The target is an outer membrane insertion signal domain protein from Persicobacter.

Target sequence: MVLGLMVFFPKTEGKAQNFNLVGHFGATMLNRPAKFLFDVEGQFGVTRTVMLTSGYQHWDNKNHATFGMRIYPVDGFYLRARGLFWNSADVSLGAGFTKYFDQNWLMEFSGDYYINAKRMGLQVGIGYRF

Starting nanobody, numbered sequentially along the chain: DVQLVESGGGLVQAGGSLRVSCAASGRTSGVTAMGWFRQAPGKEREFVAAITLSDDVTYYADSVKGRFTISRDSAKNTVYLQMNSLKPEDTAVYYCAAIRNSLVGPPIDEDDYDYWGQGTQVTVSS

Predicted complex (target, then binder):
Amino acid sequence: MVLGLMVFFPKTEGKAQNFNLVGHFGATMLNRPAKFLFDVEGQFGVTRTVMLTSGYQHWDNKNHATFGMRIYPVDGFYLRARGLFWNSADVSLGAGFTKYFDQNWLMEFSGDYYINAKRMGLQVGIGYRF
Amino acid sequence: DVQLVESGGGLVQAGGSLRVSCAASGRTSGVTAMGWFRQAPGKEREFVAAITLSDDVTYYADSVKGRFTISRDSAKNTVYLQMNSLKPEDTAVYYCAAIRNSLVGPPIDEDDYDYWGQGTQVTVSS
């Protein structure tokens, strides 16, 4: 798990119709001054309501590889959990909203709580569905 | 528990136009999207167009963009597909379909559709 999880996912997905690449910007906050947050996430649909995710996140001046899962209990709204590794280890729990504008372009809005860091992250994103 | 009835198919010359309709009845309150798929003889069924019912966002296959328009009449639970500039390769059985419940992505995958109509034949002569 040292490498980005995208390296371990590509092979047998074939023509997966629910693969998104999403970039997010935002800030961490709570308990310490706000700091810039940047996130790039690959999102892989495994069922009609569940996605697996992997990517990279920078927050609190540290770099993290991310791996996680999200579930959409209603259209657009999701809940997620992610593990973060590399410069520090953490688990984040969060929620957000995904809005498609057509079959390719999407926006996201997310909030996360980082359990070990005791920080909150808020972010917005733009993504592309392949 | 959702019934979909297509109408409006037929024979048309290349370059012509045709409008197909799909009326939904039954327990329609949980339907989140409606769409059109088509199947030509000897080919797999393929996505054509769809619309999400909450916000009227539309989706089109690349092969029909700019020529086909999907729309709906919420008062009648009816979805329309206006097909312009028809080509012989558009010849197929056109199926209306509907999705009930939540979906992670756009409504373009036939495996996500829960209810299907009987289909209507569209034939484009050269």

Every structure and outcome here is a model's prediction, not a laboratory measurement.

## Round 1: Gly105

The first swap puts tyrosine in place of Gly105, a CDR3 residue that only grazes target Asn18 and Tyr100. Computed binding drops sharply, so the starting design remains the template for further swaps. The model cannot place the variant reliably; perhaps this version of the loop cannot accommodate a ring.

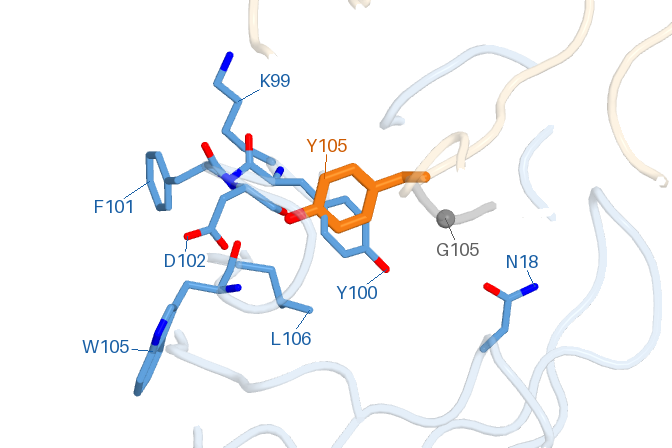
Tyrosine (orange) in place of Gly105 (gray), overlaid on the earlier pose near target Asn18 and Tyr100 (blue). Only one of the repeated predictions is pictured each time, with dashes for its possible hydrogen bonds; some don't hold up in repeat predictions, and the text doesn't count them.

## Round 2: Pro106

Arginine goes in place of CDR3's Pro106, which rests against target Tyr100, Gln103 and Arg129. This is predicted to boost binding greatly, and the variant becomes the template. Arg106 hydrogen-bonds to the backbone of target Gln103, Arg129 and Phe130, which probably outweighs the nearby positive charge of Arg129. CDR2 also gains hydrogen bonds to target Asp75 and Tyr100, though a few other contacts lapse.

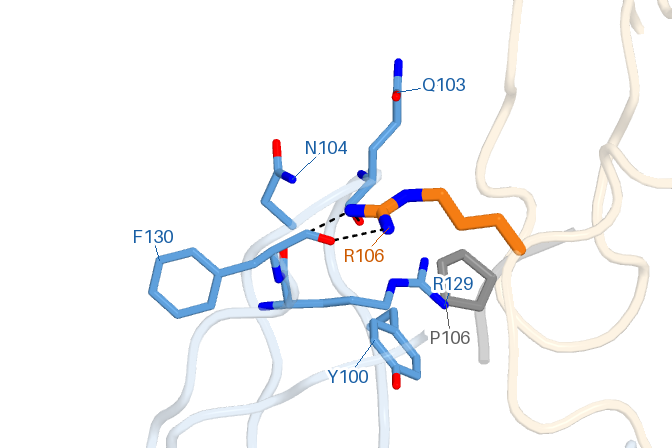
Arginine in place of Pro106, with target Gln103, Arg129 and Phe130.

## Round 3: Asp55 and Ser102

Asparagine goes in place of Asp55 in CDR2, and alanine in place of Ser102 in CDR3. The aspartate forms a salt bridge with target Lys99 and bonds to Tyr100's backbone; the serine bonds to target Tyr72's backbone and lies against Tyr72 and Val74.

The pair is superior by the score and carries forward. Asn55 keeps the backbone bond without the salt bridge. Ala102 still touches target Tyr72 and Val74, and its backbone bonds to target Arg48. A methyl group plausibly suits that hydrophobic patch, but neither swap can be credited alone.

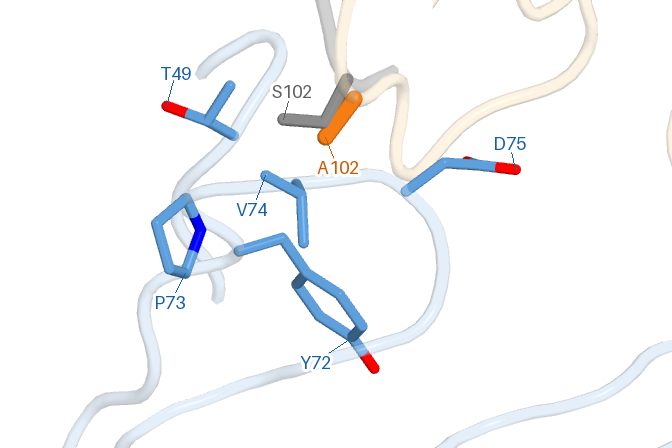
Alanine in place of Ser102, with target Tyr72, Val74 and Asp75.

## Round 4: Asn55 and Gly105

Aspartate returns in place of Asn55, which bonds to target Tyr100's backbone, alongside tyrosine in place of Gly105, which skims target Asn18 and Arg129. By the model, this variant is far less likely to bind, and the template stands. No dependable pose emerges to show which swap is responsible.

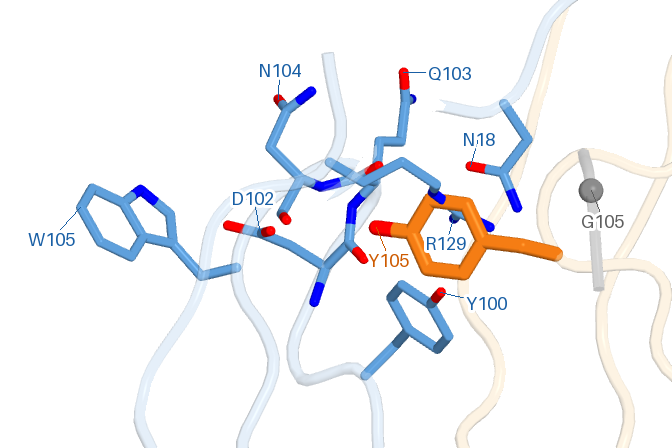
Tyrosine in place of Gly105, overlaid on the earlier pose near target Asn18, Tyr100 and Arg129.

## Round 5: Asn101 and Gly105

CDR3 takes glycine in place of Asn101, which has no consistent target contact, and tyrosine in place of Gly105, still skimming target Asn18 and Arg129. Computed binding goes up, and both swaps enter the template.

Tyr105 lies across target Asn18, Gly45, Thr47 and Arg48, hydrogen-bonding to Thr47's backbone, while Gly101 just brushes Arg48. Glycine may give the loop the freedom to seat the ring. However, both earlier Tyr105 variants also carry Asp55, so Asn55 could matter too.

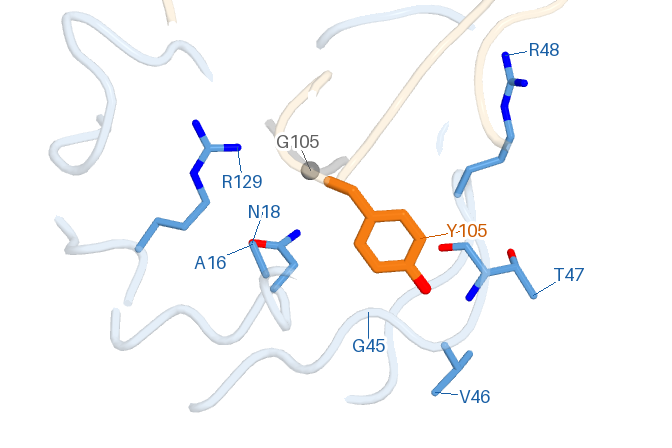
Tyrosine in place of Gly105, with target Asn18, Gly45, Thr47 and Arg48.

## Round 6: Ala102 and Asp112

This round tries lysine in place of Ala102 and tryptophan in place of Asp112, both in CDR3. The alanine contacts target Tyr72, Val74 and Asp75; the aspartate's backbone bonds to target Arg48. The result is far inferior by the score and is dropped. The pose is uncertain, but either larger side chain could crowd the loop.

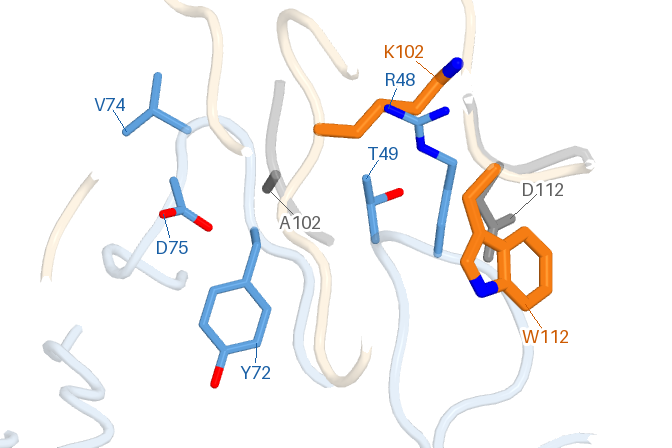
Lysine in place of Ala102 and tryptophan in place of Asp112, overlaid on the earlier pose near target Arg48 and Tyr72.

## Round 7: Arg106

Lysine goes in place of Arg106, which bonds to the backbone of target Gln103, Arg129 and Phe130. The swap is predicted to diminish binding severely, so arginine stays. The model settles on no pose. Positive charge alone seems insufficient: arginine's branched guanidinium can span acceptors that lysine's single amine probably cannot.

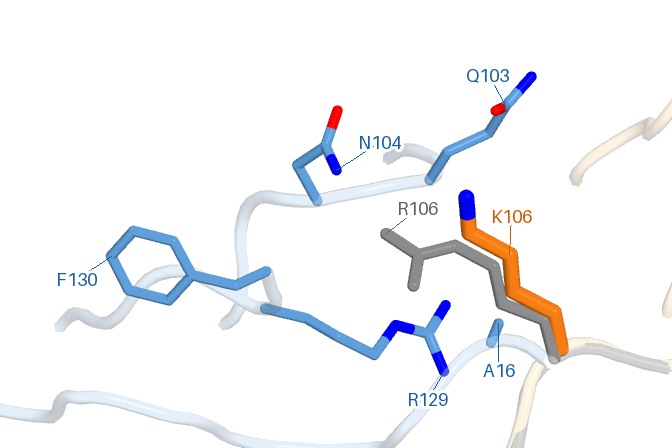
Lysine in place of Arg106, overlaid on the earlier pose near target Gln103, Arg129 and Phe130.

## Round 8: Val104 and Asp114

CDR3 receives tryptophan in place of Val104 and glutamate in place of Asp114. The valine nestles among target Arg48, Thr49, Met51 and Tyr72, its backbone bonding to Asn18 and Arg48. The aspartate forms a salt bridge with that same arginine.

Computed binding falls steeply, and neither swap is kept. Trp104 reaches additional target residues, including Gly45 and Thr47, but Glu114 loses the salt bridge and binder Arg100 loses its bond to Arg48. Disruption around Arg48, from either swap, may outweigh the added contact.

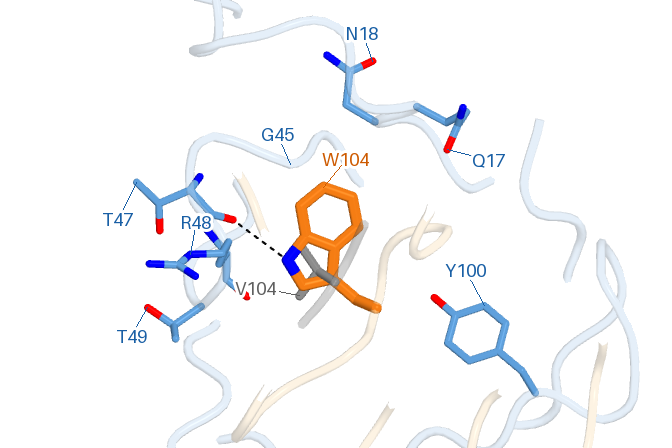
Tryptophan in place of Val104, with target Asn18, Gly45, Thr47 and Arg48.

## Round 9: Ala102 and Val104

Glycine goes in place of Ala102, which touches target Tyr72, Val74 and Asp75, and phenylalanine in place of Val104, which touches target Arg48, Thr49, Met51 and Tyr72. The model finds binding much less likely, leaving the template unchanged. Gly102 makes only glancing contacts, while Phe104 leaves target Thr49 and Tyr72 for Asn18, Asn20 and Gly45. Both may loosen the fit around Tyr72.

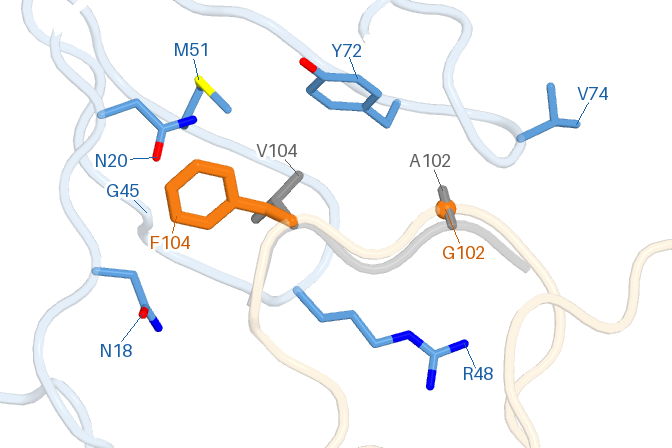
Phenylalanine in place of Val104 and glycine in place of Ala102, with target Asn18, Met51 and Tyr72.

## Round 10: Asn55 and Val57

CDR2 takes valine in place of Asn55, which bonds to target Tyr100's backbone, and arginine in place of Val57, which rests on target Asp102 and Gln103. By the score, the pair is markedly inferior and is set aside. Arg57 bonds to target Phe101's backbone, but Val55 merely grazes target Lys99. Losing asparagine's hydrogen bond is one plausible cause, though the arginine may contribute.

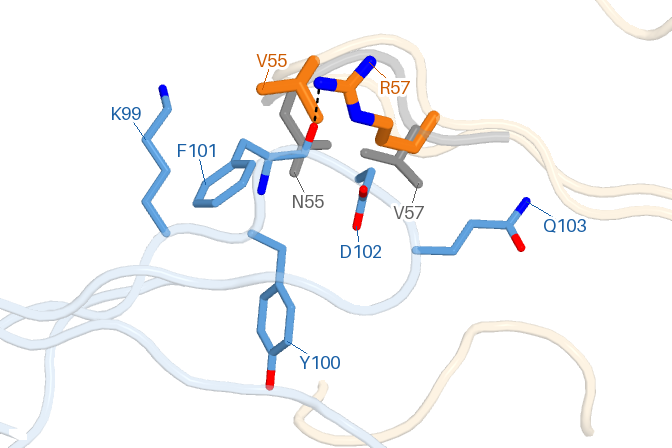
Arginine in place of Val57 and valine in place of Asn55, with target Lys99 through Gln103.

## Round 11: Ala102

Leucine goes in place of Ala102, against target Tyr72, Val74 and Asp75. Computed binding goes far down, so alanine remains. The nanobody adopts a different pose, with Leu102 on target Arg48, Thr49 and Met51, suggesting that the original patch has room for only a small side chain.

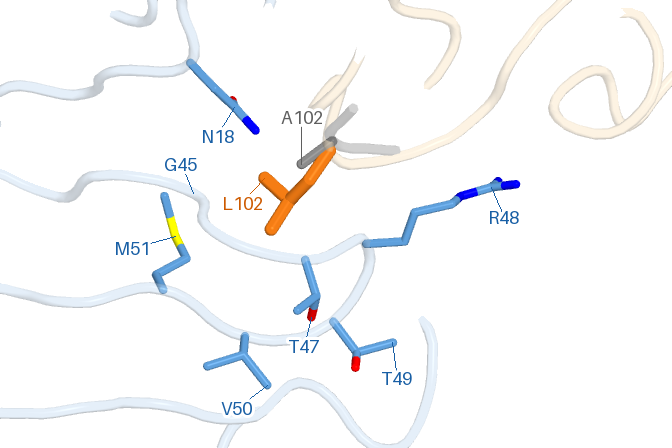
Leucine in place of Ala102 near target Arg48, Thr49 and Met51, with the old binder overlaid on the new pose.

## Round 12: Leu103

The swap is tryptophan in place of CDR3's Leu103, which leans on target Arg48. It is predicted to diminish binding greatly and is discarded. With no reliable pose, contacts cannot explain the loss, though the indole may be too bulky.

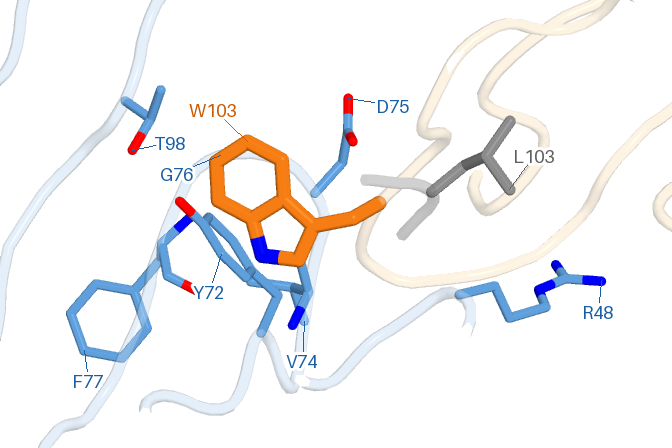
Tryptophan in place of Leu103, overlaid on the earlier pose near target Arg48, Asp75 and Phe77.

## Round 13: Ile99

Alanine goes in place of Ile99, a CDR3 residue in faint contact with target Arg48. Computed binding holds about level, and the template keeps isoleucine. Ala99 is similarly peripheral, suggesting that this side chain contributes little to the interface.

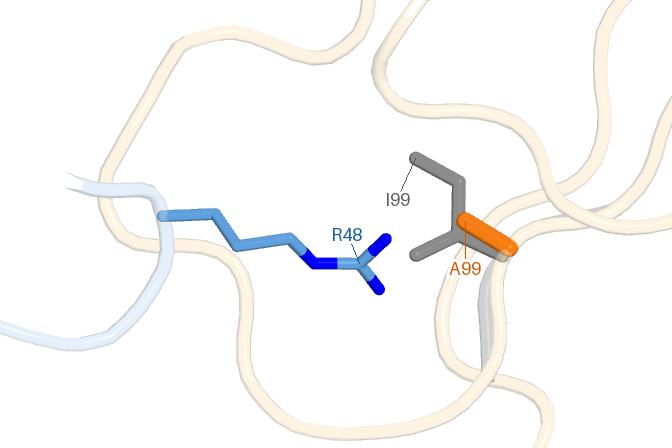
Alanine in place of Ile99, with target Arg48.

## Round 14: Arg100 and Asp114

CDR3 takes tryptophan in place of Arg100 and arginine in place of Asp114. Both old residues hold target Arg48, the first through its backbone and the second by a salt bridge. The variant is much less likely to bind, by the model, and is not kept.

The pose changes: Trp100 rests on target Asp75 and Tyr100, and Arg114 pairs with Asp75 while sitting near target Arg48. Repulsion between those arginines is a likely factor, although the tryptophan's effect cannot be separated.

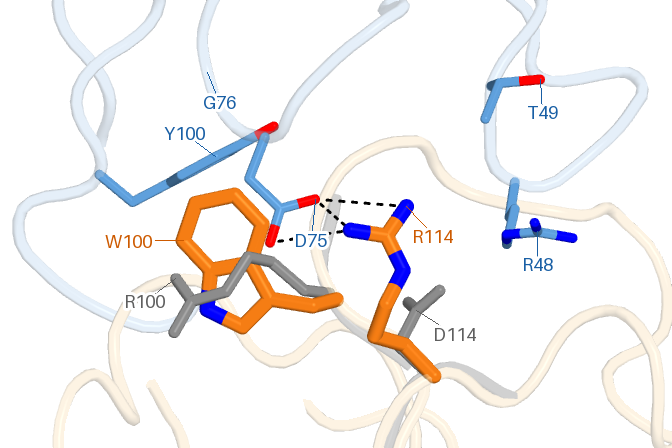
Tryptophan in place of Arg100 and arginine in place of Asp114 near target Arg48 and Asp75, with the old binder overlaid on the new pose.

## Round 15: Arg100

Lysine goes in place of Arg100, whose backbone bonds to target Arg48. The two designs are comparable by the score, and the template stays. Lys100 makes the same bond, probably because a backbone contact does not need the guanidinium.

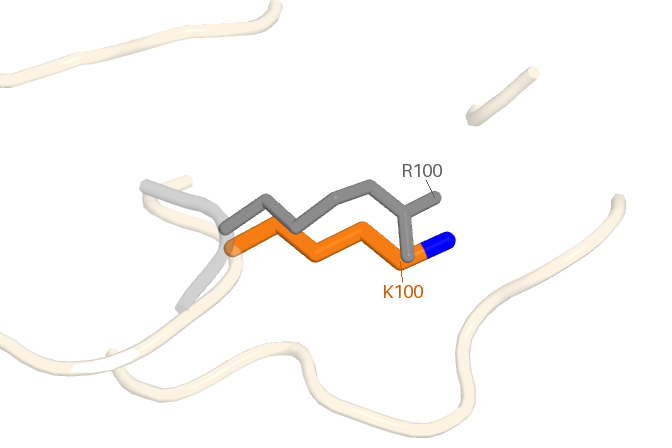
Lysine in place of binder Arg100.

## What this target wants

The best design is the round 5 template, far superior to the start by the score. It carries Asn55, Gly101, Ala102, Tyr105 and Arg106.

Final sequence: DVQLVESGGGLVQAGGSLRVSCAASGRTSGVTAMGWFRQAPGKEREFVAAITLSNDVTYYADSVKGRFTISRDSAKNTVYLQMNSLKPEDTAVYYCAAIRGALVYRPIDEDDYDYWGQGTQVTVSS

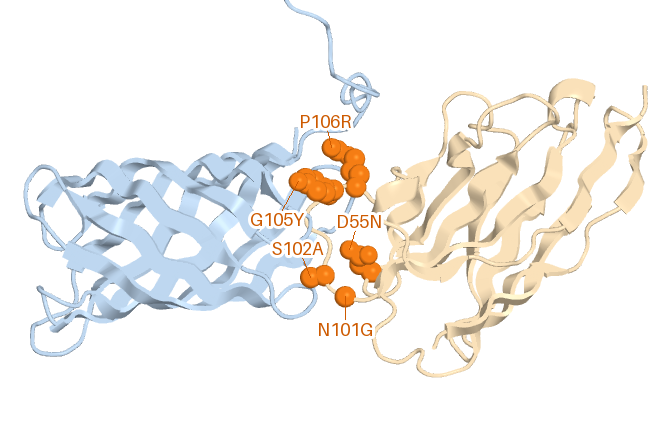
The final complex, with the target pale blue, the binder pale orange and side chains that differ from the start as orange spheres.

The predictions favor a CDR3 that surrounds target Arg48, using backbone bonds from binder positions 100, 104 and 112, packing from Leu103 and a salt bridge from Asp114. They favor compact hydrophobic side chains, Ala102 and Val104, against target Tyr72, and arginine at binder position 106 to grip the target's backbone. Binder Tyr105 fits beside target Thr47, but is favored only in the company of Gly101 and Asn55, the latter bonding to target Tyr100's backbone.

Binder position 99 tolerates alanine, and position 100 tolerates lysine. Single swaps argue against added bulk at 102 or 103 and against lysine at 106. Paired swaps argue, less conclusively, against aromatics at 104, glycine at 102, valine at 55 with arginine at 57, and lengthening Asp114 or reversing its charge.